# Fitting a minibinder to the surface of ClpS

A binder for this site on ClpS, the ATP-dependent Clp protease adapter protein from Alphaproteobacteria, faced a mixed chemical problem. It had to cover the target's nonpolar Met50, Val53, Met72 and Leu73 while accommodating the charged Glu51, Asp66 and Arg70 nearby. All structures and binding outcomes here were computed, not measured.

Target sequence: MRRINTIMQGKTNGGNGPESGTVVVTRTQPKTRKPSLYRVLLLNDDYTPMEFVVHVLQRFFQKNLDDATRIMLHVHNHGVGECGVFTYEVAETKVSQVMDFARQNQHPLQCVMEKK

Starting 74-residue binder: QPYLGSKDSGTLRERTPKGIILARLNFKKGKLKRIDIIIKDKSLLEEAREAKRRRKRVVESEDIKNVKIEIHVQ

Predicted starting complex, target first:
Amino acid sequence: MRRINTIMQGKTNGGNGPESGTVVVTRTQPKTRKPSLYRVLLLNDDYTPMEFVVHVLQRFFQKNLDDATRIMLHVHNHGVGECGVFTYEVAETKVSQVMDFARQNQHPLQCVMEKK
Amino acid sequence: QPYLGSKDSGTLRERTPKGIILARLNFKKGKLKRIDIIIKDKSLLEEAREAKRRRKRVVESEDIKNVKIEIHVQ
């Protein structure tokens, strides 16, 4: 196996080489950026049924009954509760699904997202 | 019907292969004080005992103190 030497080809070869000599083109690949993560949150209110909140957590966030109940109680006690952590596009979809489902059922439940 | 911000009580339904178990959550001044696990007859008693153990773990994981959990046959 051999590698052809860095080539000196003269002036403007589309590289960052010296002005009068051999052009060497070295390309630094940009580092892949890790995607930002977002929390999806439920907010407490006085009008959404507790059973509906448990159902939302089971249906849209894959929580079993115990975890959904725990999160529902957390929202009740603290005003806000985390449903899950997702990439931006997934979190946005989860928020839209929950908001649409709540409104279809005439509940004022609020679902929001925030950068982690 | 009990609501997310309710200060009184709420009922949750758990479907099992043998039937439905109800869990009534009872609040006083906004704090959970008691969970009543309600079954229609003694054929669900073992499922109710398991539900009681799970609810106890949920309450402990949320650091909710002084919650009584009792099983009732209708």

Each design was made from, and compared with, the best design so far. All mutations were in the binder.

## 1. Val58→Glu

Val58, in the binder's helix, packed against the target's Asp66 and Arg70. Glutamate was predicted to weaken binding greatly, and no reliable complex emerged. A carboxylate might have paired with Arg70, but repulsion from Asp66 and the loss of nonpolar packing probably outweighed any gain.

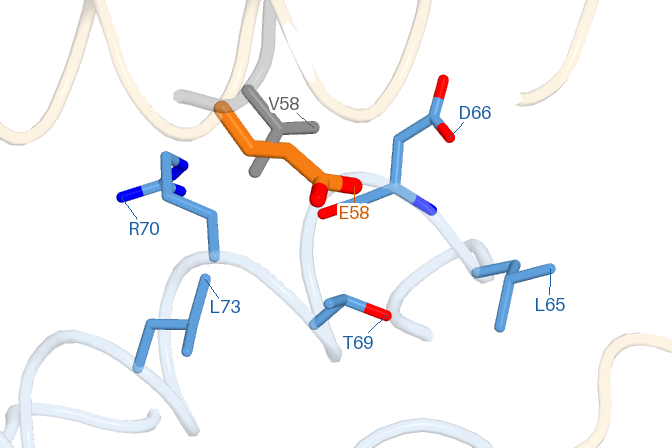
Val58→Glu near target Leu65, Asp66, Thr69, Arg70 and Leu73, with the old side chain gray, the new one orange and target residues blue. Throughout, dashed lines are the polar contacts of just the one model drawn; some don't hold up in repeat predictions, and the text doesn't count them.

## 2. Glu62→His

Further along the helix, Glu62 lay against the target's Arg70 and His74, forming a salt bridge with the former and a hydrogen bond with the latter. The histidine design was far inferior by the score, and its placement was uncertain. An imidazole ring probably could not replace the negative charge.

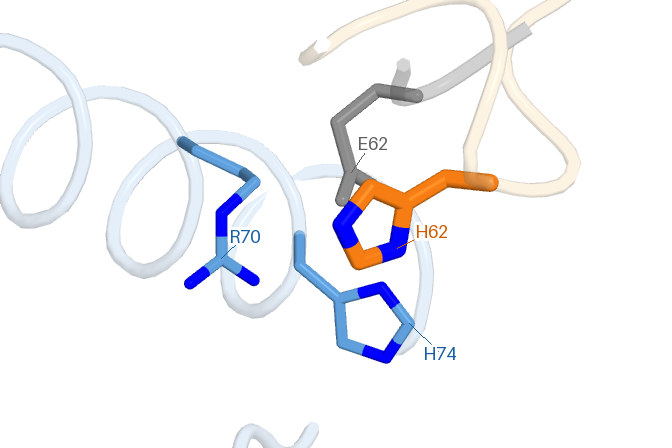
Glu62→His beside target Arg70 and His74.

## 3. Glu62→Asn

The same partner of target Arg70 and His74 became asparagine. Predicted binding was sharply reduced, again without a dependable model. An amide can form hydrogen bonds, but this one was probably handicapped by being shorter and neutral.

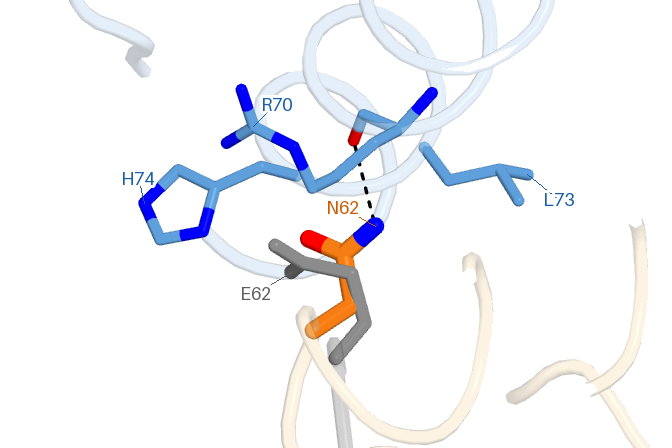
Glu62→Asn near target Arg70, Leu73 and His74.

## 4. Glu62→Ser

Serine next replaced the glutamate facing target Arg70 and His74. This too was predicted to weaken binding greatly and left the pose unresolved. Together, the three substitutions suggested a need for glutamate's charge, reach or both.

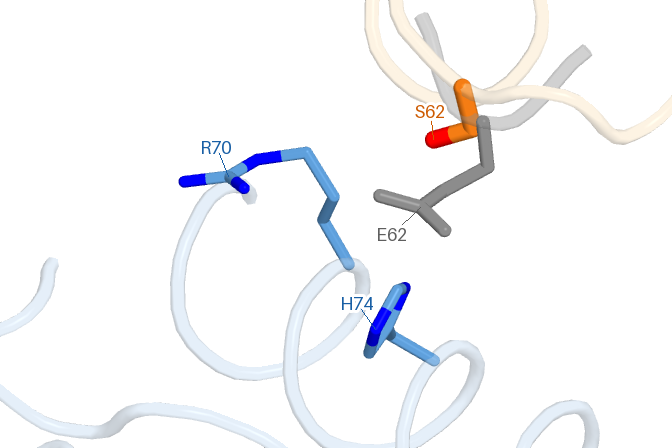
Glu62→Ser beside target Arg70 and His74.

## 5. Arg54→Glu

The helical Arg54 packed on the target's Asp66 and formed a salt bridge with it. Reversing its charge reduced predicted binding, and the binder could not be placed reliably. An attraction had probably become a repulsion.

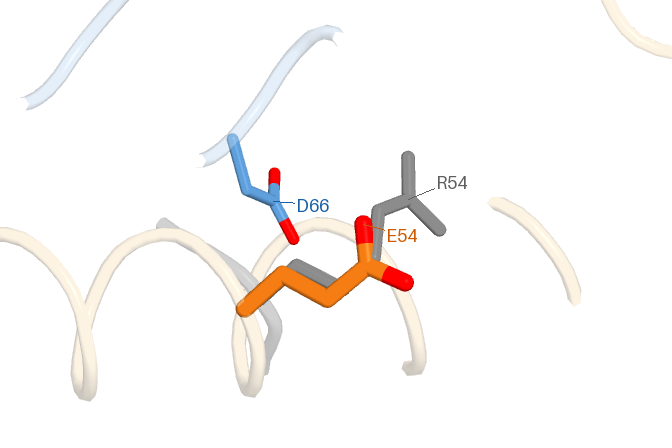
Arg54→Glu beside target Asp66.

## 6. Leu12→Arg

Leu12, on the binder's first strand, rested against the target's Glu51 and Thr69. Arginine proved far inferior by the score and yielded no trustworthy complex. Although Glu51 offered an opposite charge, a long, charged side chain may have fitted poorly so near the target's Met50 and Met72.

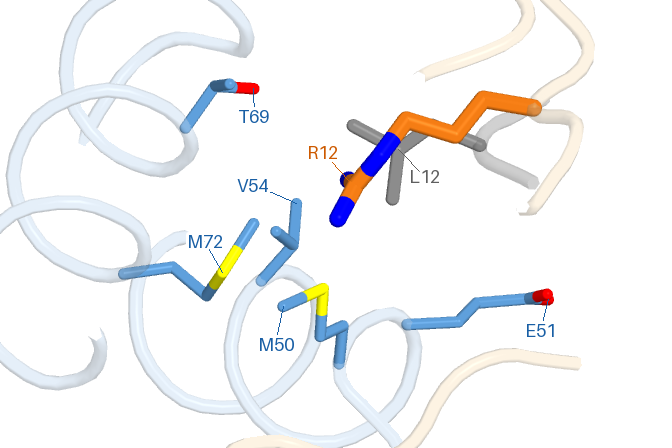
Leu12→Arg among target Met50, Glu51, Val54, Thr69 and Met72.

## 7. Phe27→Trp

From the second strand, Phe27 contacted the target's Met50, Leu73 and His76. Tryptophan was predicted to weaken binding, leaving the arrangement of the chains in doubt. Its larger ring may have crowded this mostly nonpolar patch.

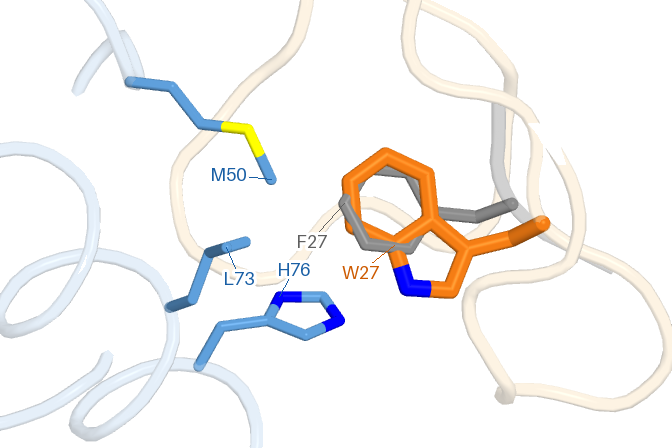
Phe27→Trp near target Met50, Leu73 and His76.

## 8. Phe27→His

The phenyl ring against target Met50, Leu73 and His76 was then exchanged for imidazole. Predicted binding was greatly reduced, with no convincing pose. Histidine is smaller and more polar, so the two ring substitutions suggested that both size and hydrophobicity mattered.

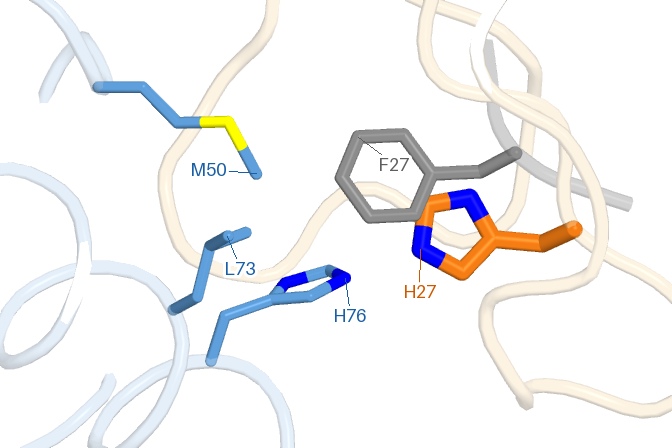
Phe27→His near target Met50, Leu73 and His76.

## 9. Asp63→Lys

Asp63 sat in the loop after the binder's helix and made no persistent contact with the target. With lysine there, predicted binding was improved, and this became the best design so far. Lys63 had no steady partner either, and binder Arg55 lost its hydrogen bond to target Thr69. The contacts did not explain the gain, though altered electrostatics or loop conformation could have contributed.

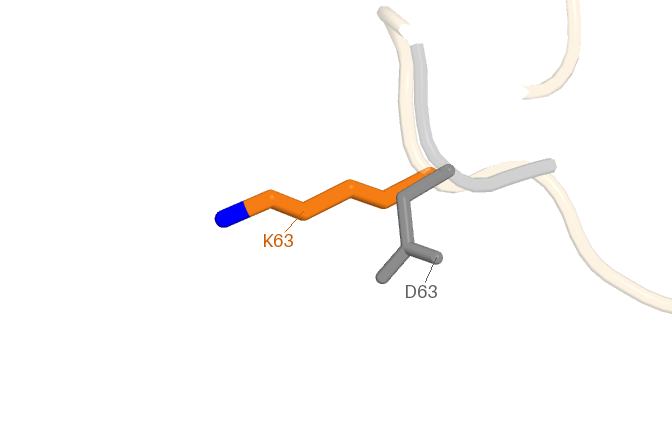
Asp63→Lys, with no target residue close enough to be drawn.

## 10. Glu14→Asp

With Lys63 carried forward, Glu14, which packed on target Leu65 from the first strand, was shortened to aspartate. The design was inferior by the score. Asp14 still touched Leu65, but the salt bridge between binder Glu62 and target Arg70 disappeared. The shorter side chain may have shifted how the binder sat.

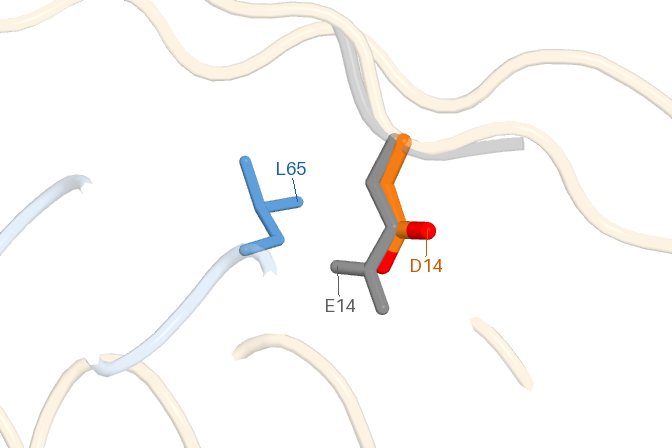
Glu14→Asp beside target Leu65.

## 11. Ile64→Val

The loop residue Ile64 only grazed the target's Leu73 and Asn77 in the best design so far. Removing one methylene was predicted to weaken binding greatly, and no credible complex remained. Such light contacts hardly accounted for this; isoleucine may also have supported the binder's own structure.

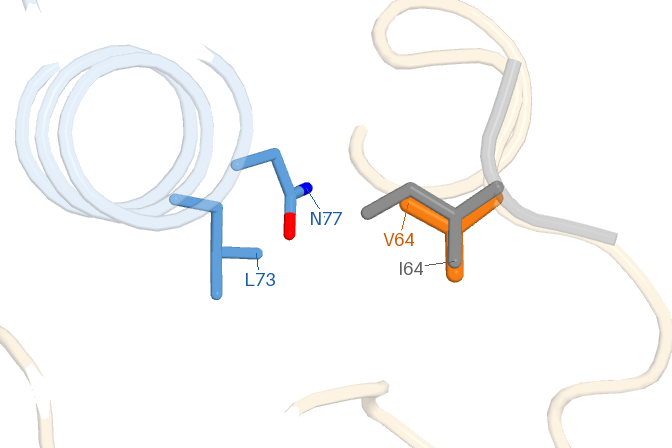
Ile64→Val near target Leu73 and Asn77.

## 12. Ile64→Tyr

Tyrosine then replaced the isoleucine skirting target Leu73 and Asn77. The result was far inferior by the score, with an uncertain pose. Since both a smaller and a larger residue fared badly, the position probably required a close match of shape.

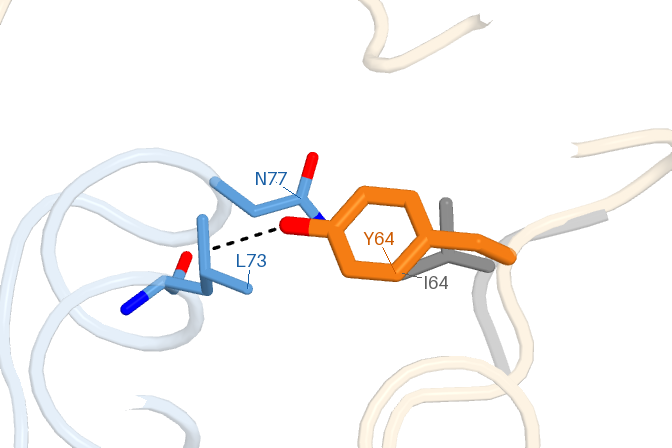
Ile64→Tyr near target Leu73 and Asn77.

## 13. Arg55→Tyr

In the Lys63 design, the helical Arg55 formed a salt bridge with target Asp66. Tyrosine was predicted to strengthen binding and was retained. Tyr55 packed on target Thr69, as binder Val58 now also did, while binder Arg57 gained a salt bridge to Asp66. Binder Glu62 lost its packing and salt bridge with target Arg70. Better coverage of Thr69, with Asp66 still paired, may have outweighed that loss.

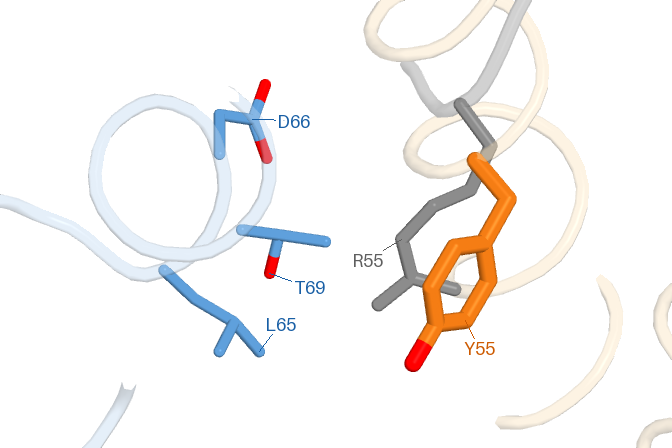
Arg55→Tyr near target Leu65, Asp66 and Thr69.

## 14. Arg13→Thr

Arg13, on the first strand, packed against the target's Glu51 and formed a salt bridge with it. The threonine design was far superior by the score and became the best design so far, keeping Lys63 and Tyr55.

Thr13 made no lasting target contact. However, binder Pro2 gained packing on target Met50, and binder Glu14 gained packing and a hydrogen bond with target Thr69. The Arg57 salt bridge was lost, as were the contacts of binder Phe27 with target His76 and binder Val58 with target Thr69. Threonine favors β-strands and may have steadied this one, helping neighboring Glu14 engage.

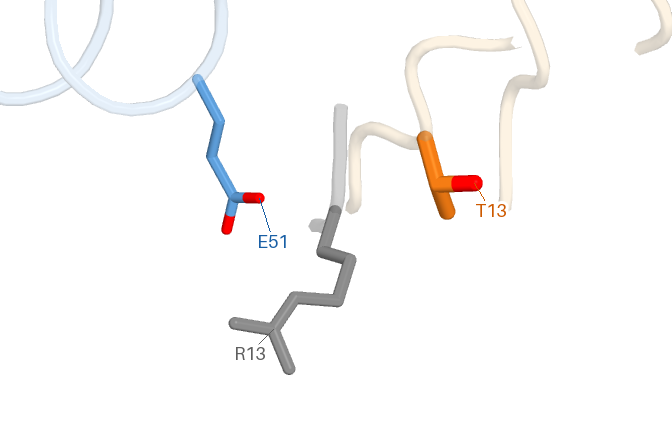
Arg13→Thr beside target Glu51.

## 15. Gly5→Pro

In the binder's N-terminal loop, Gly5 hydrogen-bonded through its backbone to target Asn44 and the backbone of target Asp45. Proline reduced predicted binding. It packed on target Asp46, but those hydrogen bonds vanished and binder Leu4 lost contact with target Met72. Proline's rigid ring and lack of a backbone NH probably disrupted the loop's fit.

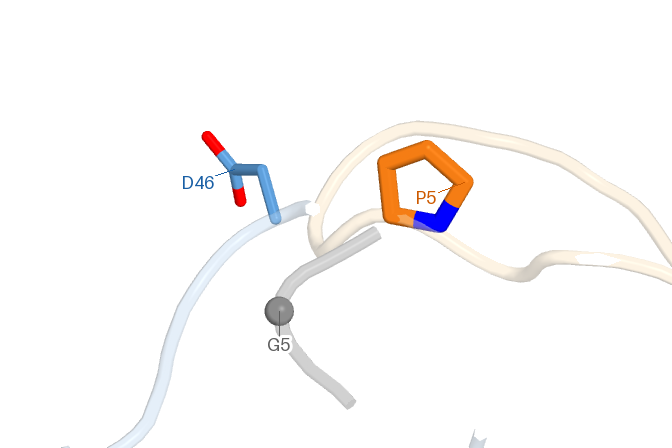
Gly5→Pro near target Asp46, with the old binder laid onto the new pose.

## 16. Val58→Ile

Val58, still against target Asp66 and Arg70, was enlarged to isoleucine. Predicted binding was essentially unchanged, so valine stayed. Ile58 touched the same residues, suggesting that this position tolerated extra nonpolar bulk far more readily than glutamate's charge.

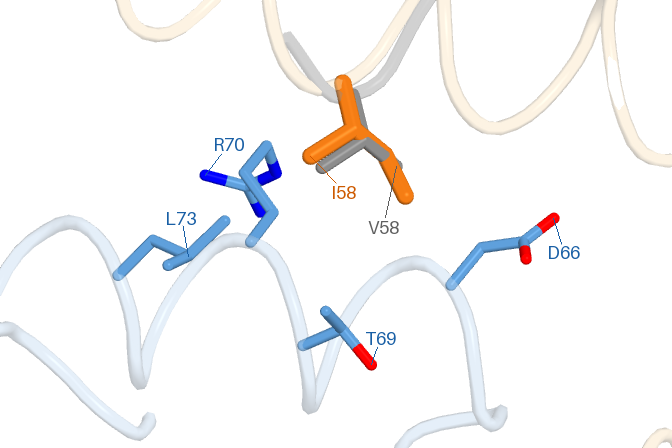
Val58→Ile near target Asp66, Thr69, Arg70 and Leu73.

## The resulting binder

The best design overall was design 14, carrying Arg13→Thr/Arg55→Tyr/Asp63→Lys. It was far superior to the start by the score, and its interface was predicted with confidence.

Final sequence: QPYLGSKDSGTLTERTPKGIILARLNFKKGKLKRIDIIIKDKSLLEEAREAKRRYKRVVESEKIKNVKIEIHVQ

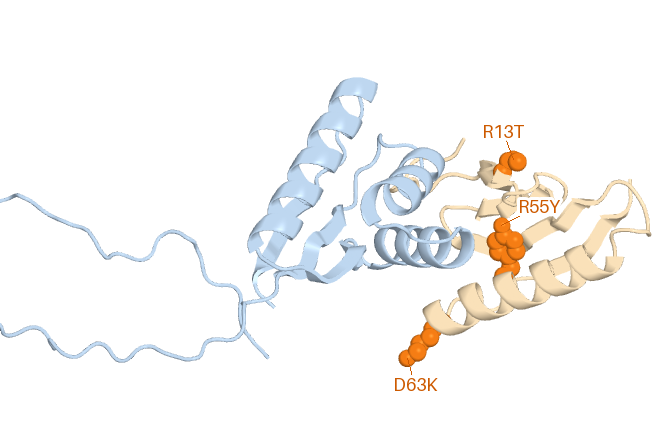
The whole final complex, with the target pale blue, the binder pale orange and side chains that differ from the start as orange spheres.

## What the predictions favored for ClpS

The modelled interface was anchored by the binder's N-terminal loop. Pro2, Leu4 and Gly5 made backbone hydrogen bonds, Tyr3 lay along target residues 46–49, and Leu4 packed among target Asn44, Val53, Met72 and Val75. Only Gly5 was varied there, and it was preferred to proline.

Around target Met50 and Leu73, the predictions favored nonpolar side chains of particular sizes: binder Leu12, Phe27 and Ile64, alongside the untested Leu32. They also favored complementary charges, with binder Arg54 facing target Asp66 and binder Glu62 facing target Arg70 and His74. Between these, position 58 suited valine or isoleucine. Glutamate was preferred to aspartate at binder position 14, near target Leu65 and Thr69.

The changes to avoid were charge at binder positions 12 or 58, charge reversal at 54, neutral replacements at 62, and resizing at 27 or 64. Thr13, Tyr55 and Lys63 were favored although none held a steady target contact in the final model, and two had replaced salt-bridging arginines. A salt bridge alone was therefore no guarantee that a residue helped predicted binding.